Scientist: The target is a bacterial EthD domain-containing protein: MAKSLLIALTSPASANSVEDFTTWYEETHIPEIRAVIPSVTEVSRYVLASVGNAGNDLPRFLAVYEIDDADPTAAEAALGAAMGAGQLTMTAALDGTVNPPVLQFFRGI

The starting binder is a 75-residue minibinder: SELQNLVLRAAFLFSMLQDSFNEESAEFLESIFREIYEKDKEVFERVMDYMIERAPEELREFLERLKEKIEEENQ

A model of the two together, with the target as the first chain:
Amino acid sequence: MAKSLLIALTSPASANSVEDFTTWYEETHIPEIRAVIPSVTEVSRYVLASVGNAGNDLPRFLAVYEIDDADPTAAEAALGAAMGAGQLTMTAALDGTVNPPVLQFFRGI
Amino acid sequence: SELQNLVLRAAFLFSMLQDSFNEESAEFLESIFREIYEKDKEVFERVMDYMIERAPEELREFLERLKEKIEEENQ
Repeated sequence: MAKSLLIALTSPASANSVEDFTTWYEETHIPEIRAVIPSVTEVSRYVLASVGNAGNDLPRFLAVYEIDDADPTAAEAALGAAMGAGQLTMTAALDGTVNPPVLQFFRGI
Repeated sequence: SELQNLVLRAAFLFSMLQDSFNEESAEFLESIFREIYEKDKEVFERVMDYMIERAPEELREFLERLKEKIEEENQ
């Protein structure tokens, strides 16, 4: 059972970007996050169930990183430092402005 | 693009700072906003205003002061 979690809500830059976004996420982003946060044990991905062809809504994806540490503070600091230093590969397929990334760390109860 | 990279890094840092404000990450965000301003002033304004509107008080005050400082330095 996970001792803490990182959840990440993200959207592709457009409906046409979903394939590139998914490839980047699975083949580049997750491996880089696991390297930055070595206590990550499992990663699961989900798509928002209400995602469809409803107007201007872009798809929304959830990544759940299970962390084998009850206190996520070190993981949060490592991720912030990696972002600040430009150590993570970004993609034009990721939306940063309309539905920007939302990251939150959770402790297990 | 390099501009897109900067905007994405700012968005990630902003999300983390909304949860817990800290000076080290705020300094990273400041550095990134300075690079954004140099590359595209209109993108700088749009992203900064988006974040200011949504930020909790401590982060919002930091961003408002940062925006004013950067714009005054480059007039």

Where does it sit?

Colleague: Its first helix lies between the target's helix around G80 and strand around L103, with binder L8, F12, L13 and M16 against a largely nonpolar surface that includes target M83, M90 and L94. Its second helix touches the target's helix. All structures and binding effects here are computed, not measured. Each step edits the best design so far, the reference.

Scientist: Suppose S20→R + E35→K go into the binder. What happens?

Colleague: Binding is predicted to improve, so both edits stay. Loop residue S20 hardly reaches target E76, whereas the long, positive arginine forms a salt bridge with it. That is the likely cause, since position 35 makes no lasting contact either way.

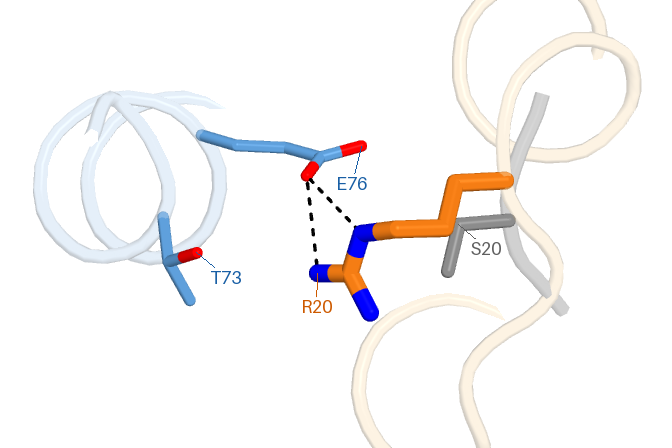
S20→R near target T73 and E76, with the old side chain gray, the new one orange and target residues blue. Each close-up shows one of several predicted models, with close polar atoms joined by dashes; some don't hold up in repeat predictions, and the text doesn't count them.

Scientist: Would you expect S15→G + D19→Q + F28→L to loosen the hold?

Colleague: Yes, the predicted hold is far looser. Q19 reaches target Q104 and F105, but G15 loses serine's packing on target V102 and hydrogen bond to the L103 backbone. L28 keeps only target G84, giving up G80 and A81. Glycine may also destabilize the first helix.

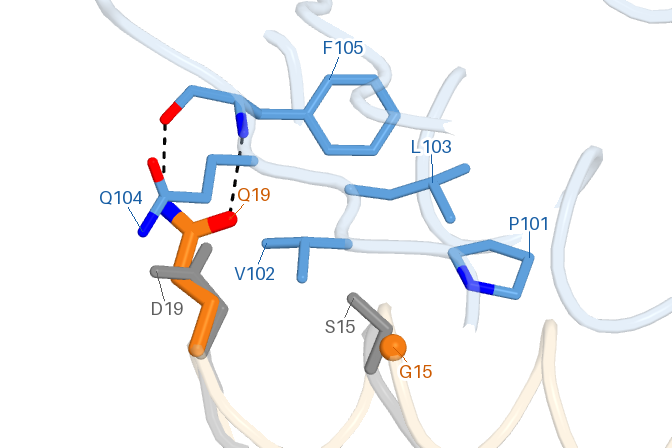
D19→Q and S15→G beside target P101 through F105.

Scientist: Does R9→Y + F28→N bring stronger binding?

Colleague: Yes, in the prediction, and both are kept. R9 hydrogen-bonds to the backbone of target M83 and G84. Y9 bonds to that of G86 and L88 instead and adds packing on M83 and L88, so a ring with a polar tip seems to suit this loop. N28 bonds to the target's G80 backbone, and binder D19 gains a bond to Q104.

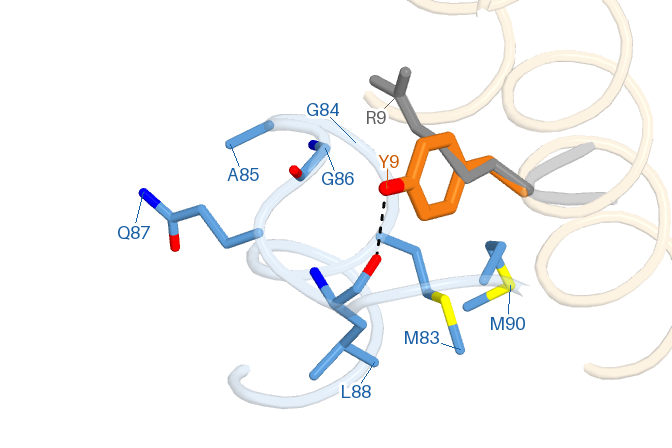
R9→Y with target M83 through L88 and M90.

Scientist: Is E24→D + I32→M expected to increase affinity?

Colleague: No, a decrease is expected. M32 still rests on target G84, while D24 loses a marginal contact with A77. Binder D19 also loses its bond to Q104, and N28 its packing on G80, suggesting a small shift in fit.

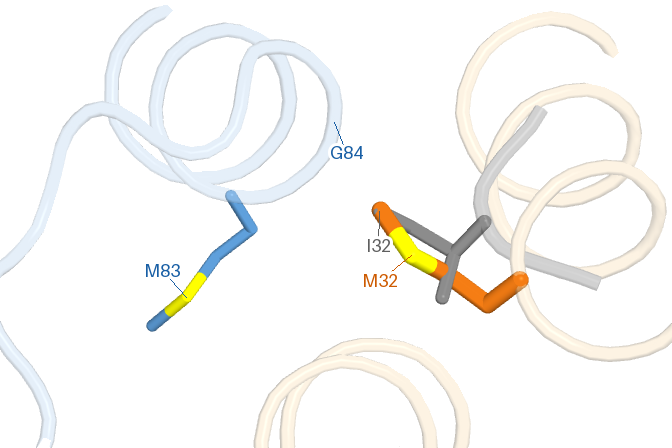
I32→M beside target M83 and G84.

Scientist: Does L8→Y + S15→D + D19→E bind more tightly or more loosely?

Colleague: Far more loosely, as modelled, and in a different pose. Y8 leaves target L94 and reaches the target's H29, D15 loses serine's bond to the P101 backbone, and E19 loses Q104. A bulkier ring and a charge beside the nonpolar strand could each disturb the fit.

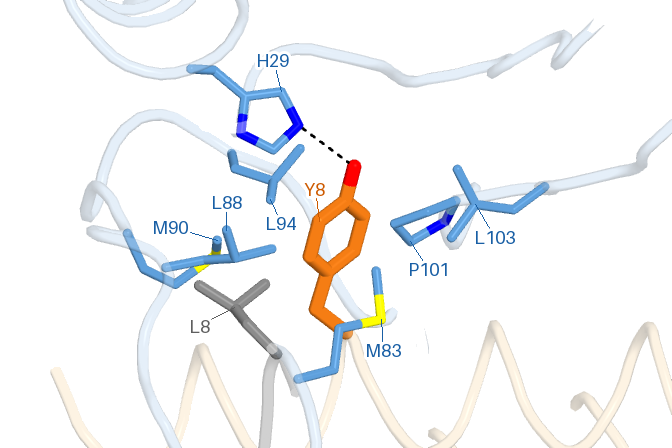
L8→Y among target H29, M83, L88, M90, L94, P101 and L103.

Scientist: What would N5→S + Y9→R + N28→Y do?

Colleague: Little change is predicted, so the reference stands. S5 still touches target M90, R9 recovers its bonds to the M83 and G84 backbone, and Y28 covers G80, A81 and G84 as phenylalanine did. Positions 9 and 28 apparently allow more than one solution.

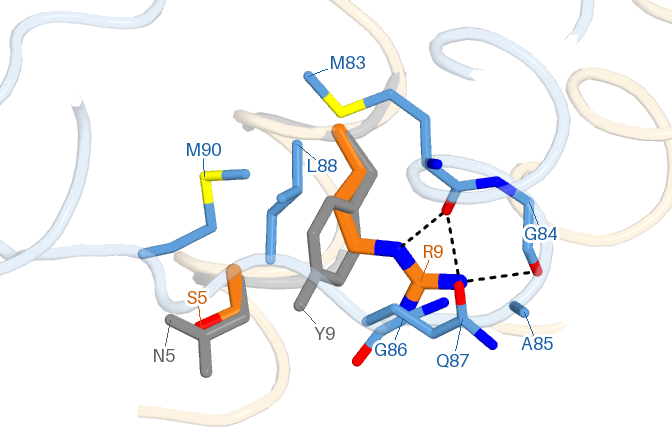
Y9→R and N5→S with target M83 through L88 and M90.

Scientist: Might N5→W + Y9→W loosen the hold?

Colleague: Yes, greatly, by prediction, and no reliable pose emerges. Both original residues touch target M90, one helical turn apart. Two tryptophans may be too bulky there, though without a pose that remains a guess.

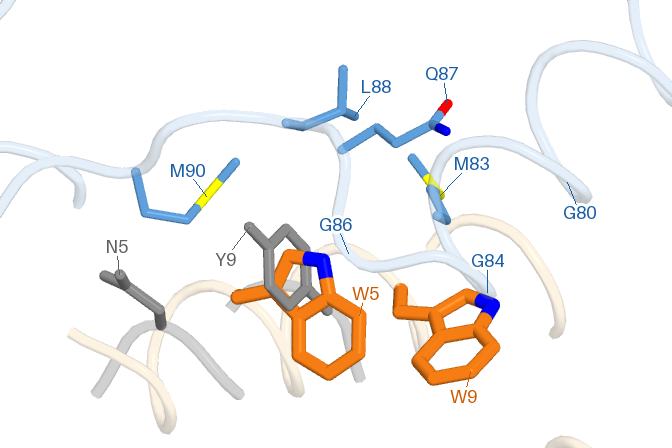
Y9→W and N5→W near target M83, G86, L88 and M90.

Scientist: Does R20→Y + I32→L strengthen binding?

Colleague: No, computed binding weakens. Uncharged Y20 only grazes target E76, and losing the salt bridge is a plausible cause. L32 keeps its contact with G84, although binder N28 stops packing on G80.

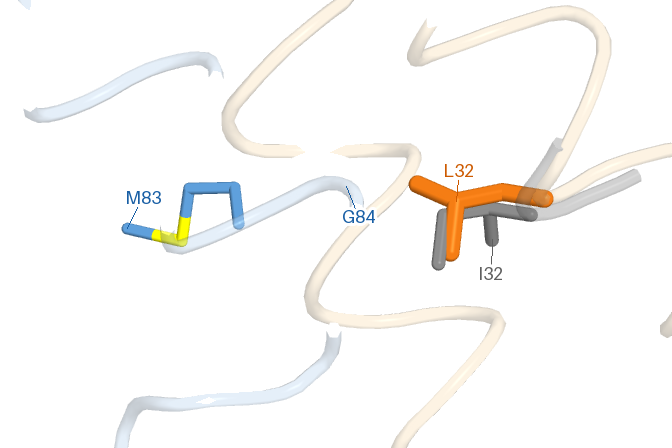
I32→L beside target M83 and G84.

Scientist: Should affinity rise with L8→F + A11→M?

Colleague: No, it is expected to fall. F8 keeps target M90 and L94 and touches G96, while M11 reaches P100, which alanine does not. Those contacts don't explain the decline, though larger side chains may crowd the target's loop.

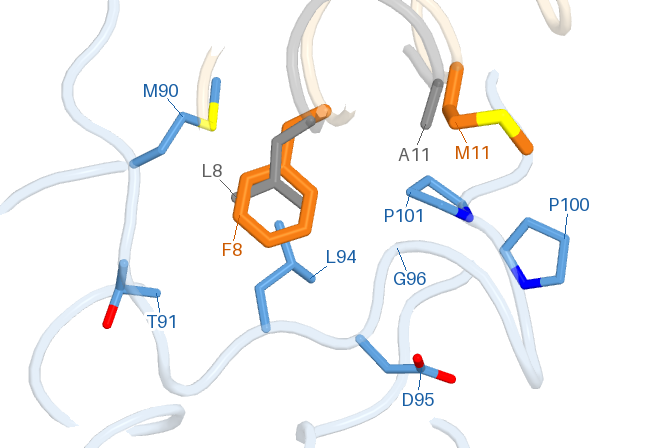
L8→F and A11→M near target M90, L94, G96 and P100.

Scientist: Is N5→A + F12→M tighter or looser than the reference?

Colleague: Tighter, in the model, so both carry forward. A5 keeps target M90. M12 retains phenylalanine's contacts with M83, M90, P101 and L103 but drops L94. Flexible methionine may settle better into this nonpolar patch, or alanine may steady the helix.

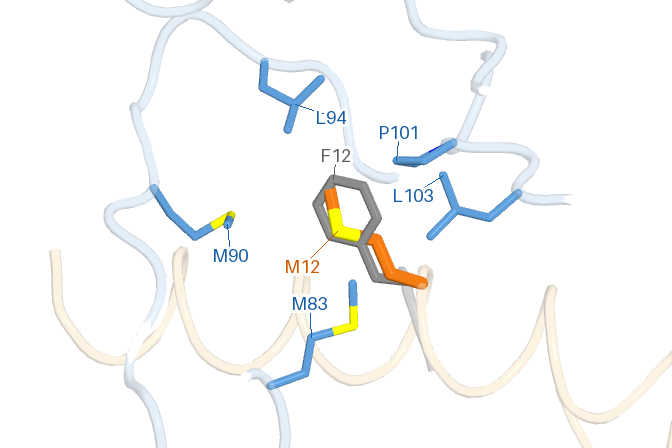
F12→M among target M83, M90, L94, P101 and L103.

Scientist: Suppose we introduce L8→R + D19→F + R20→H. What follows?

Colleague: Predicted binding weakens, even though R8 hydrogen-bonds to the backbone of target T91, A92 and L94. F19 packs on V102 and Q104 but loses aspartate's hydrogen bond, and H20 trades the E76 salt bridge for a hydrogen bond. Those losses, or a charge beside nonpolar M90, may outweigh the gains.

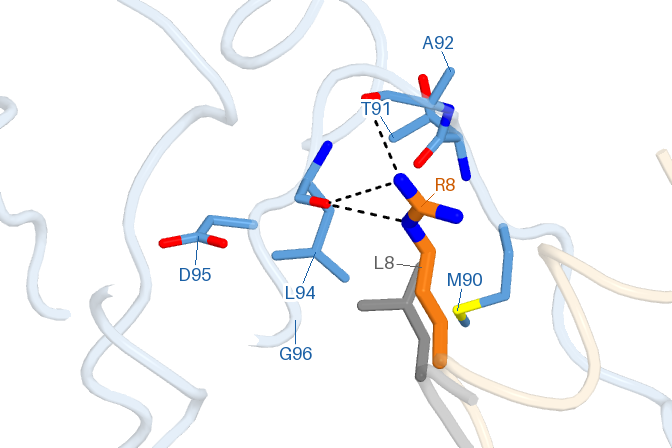
L8→R along target M90, T91, A92, L94, D95 and G96.

Scientist: Would L13→F + M16→K + E24→D loosen the hold?

Colleague: Yes, a large loss is predicted, with no trustworthy pose. In the reference, L13 lies on target G80 and M83, and M16 on L103. Phenylalanine could crowd the target's helix, and lysine would bring charge to a nonpolar contact. Position 24 is peripheral.

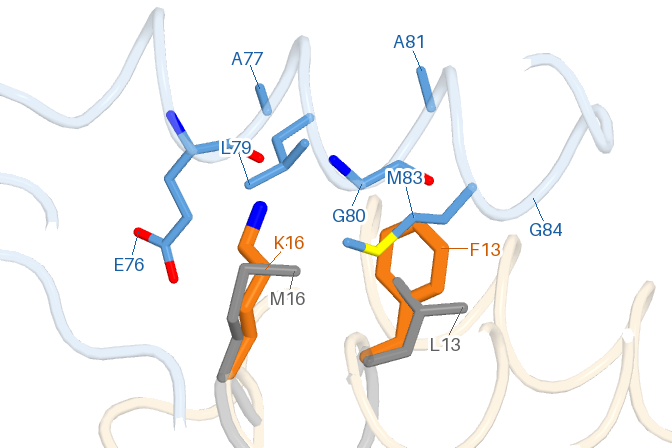
M16→K and L13→F near target E76, L79, G80 and M83, with the variant laid onto the earlier design's pose.

Scientist: Does L8→A + I32→S give stronger binding?

Colleague: No, modelled binding is much weaker. A8 keeps target L94 but loses M90 and G96, and S32 no longer holds G84. Binder Y9 and L13 shed contacts too. Shrinking both side chains probably removes packing that seats the helices.

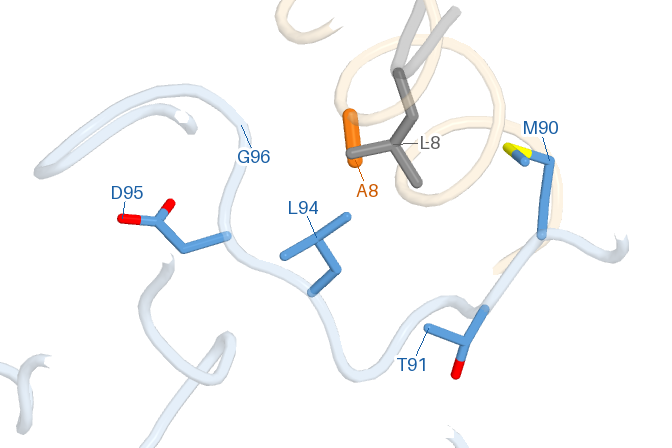
L8→A near target M90, T91, L94, D95 and G96.

Scientist: Is an increase expected from N22→T + Y50→L + E57→P?

Colleague: Yes, higher affinity is expected, and all three stay. Positions 22 and 57 make no lasting contact, and position 50 merely shifts from brushing target P100 to brushing T97. However, binder R54 now bonds to the T97 backbone and A11 packs on G96, so the benefit may be indirect.

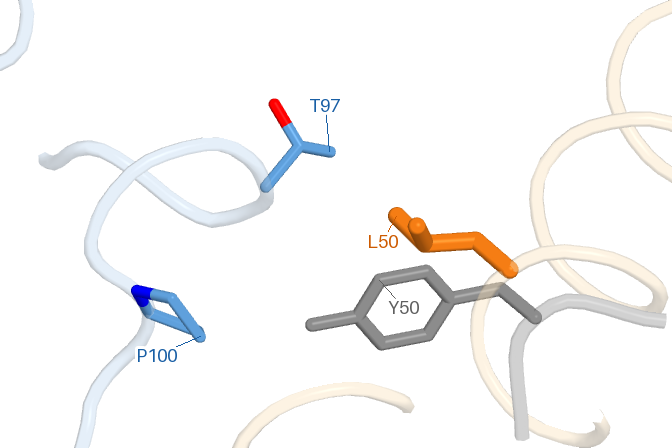
Y50→L near target T97 and P100.

Scientist: Does A11→S + L29→A bind more tightly or more loosely?

Colleague: Neither, according to the prediction, so the reference holds. S11 packs on target G96 just as alanine does, and binder position 29 has no stable target contact in either form.

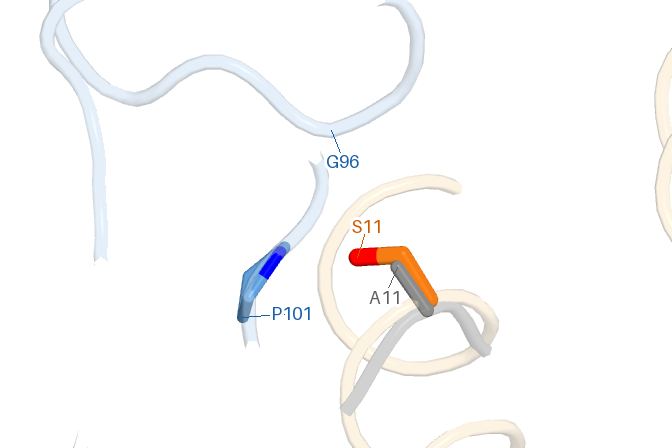
A11→S beside target G96 and P101.

Scientist: What happens with L13→A + M16→R + L50→M?

Colleague: Binding is predicted to weaken. R16 gains a salt bridge with target E76 and a bond to the L103 backbone, and M50 packs on T97. But A13 loses G80 and scarcely reaches M83, while binder N28 and I32 lose contacts with the same helix. That loss plausibly dominates.

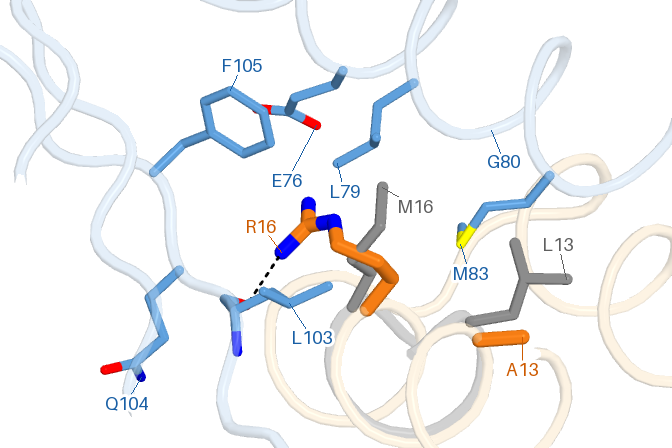
M16→R and L13→A near target E76, G80, M83, L103 and F105.

Scientist: Would you expect A11→S + Q75→S to loosen the hold?

Colleague: No, the computed hold is about the same, and neither edit is kept. Here S11 does hydrogen-bond to the target's G96 backbone, without evident benefit. The binder's terminal residue 75 makes no lasting contact.

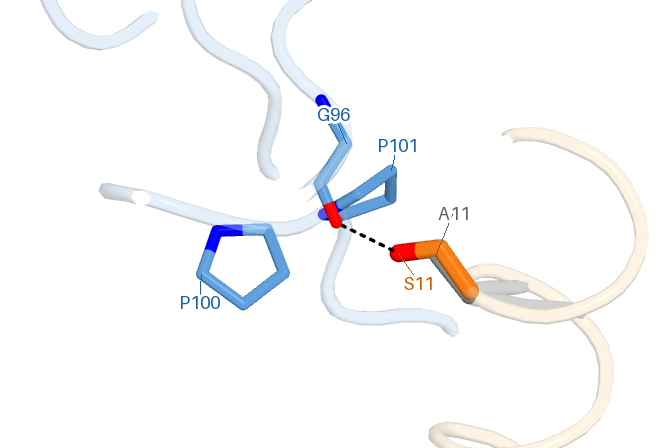
A11→S with target G96, P100 and P101.

Scientist: Does L13→G + R54→Y bring stronger binding?

Colleague: No, predicted binding drops sharply. G13 loses leucine's packing on target G80 and M83 and may weaken its own helix. Y54 loses arginine's bond to the T97 backbone. Either loss could matter.

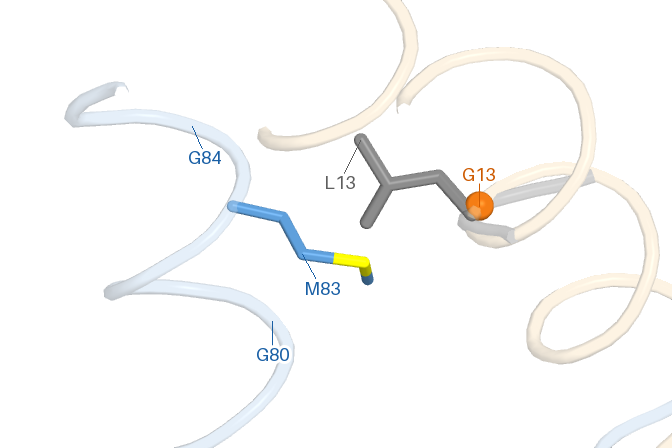
L13→G facing target G80, M83 and G84.

Scientist: Is A11→S + I32→V + L59→V expected to raise affinity?

Colleague: Yes, a rise is expected, and the edits are kept. S11 bonds to the target's G96 backbone, V32 stays on G84, and V59 makes no steady contact. Binder M16, R20 and L50 add packing on M83, E76 and T97, respectively. Since S11 brings no gain with its earlier partners, the valines may help by adjusting the fit.

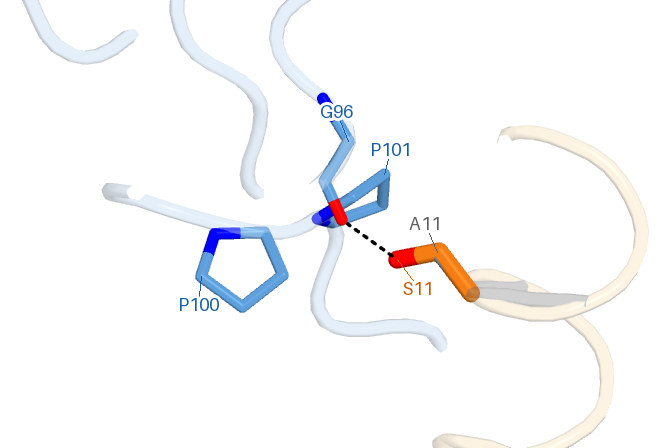
A11→S next to target G96, P100 and P101.

Scientist: Which design is best overall?

Colleague: That last one, which has a confidently modelled interface and is predicted to bind far better than the start: SELQALVLYASMLFSMLQDRFTEESAENLESVFRKIYEKDKEVFERVMDLMIERAPPEVREFLERLKEKIEEENQ

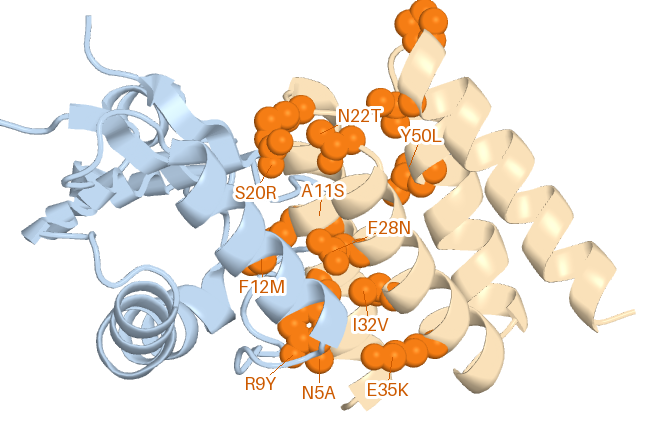
The final complex, with the target pale blue, the binder pale orange and side chains that differ from the start as orange spheres.

Scientist: So what does this target want from a binder?

Colleague: The predictions favor medium-sized nonpolar side chains along the first helix: L8 on target M90 and L94, M12 among M83, M90, P101 and L103, L13 on G80 and M83, and M16 on L79, M83 and L103.

Around that core, they favor polar groups that meet the target's backbone: Y9 at G86 and L88, S15 at L103, N28 at G80 and R54 at T97. Binder R20 supplies a positive charge for target E76, and D19 a hydrogen bond to Q104. Small residues suit positions 5 and 11, and valine or isoleucine suits 32, against target G84. Arginine at 9 also works alongside an aromatic residue at 28.

They disfavor shrinking or enlarging 8 and 13, charge at 8, 15 or 16, glycine in the first helix, paired tryptophans at 5 and 9, and losing the salt bridge at 20. Every step combines edits, so these preferences are inferences, and extra contacts alone do not ensure better predicted binding.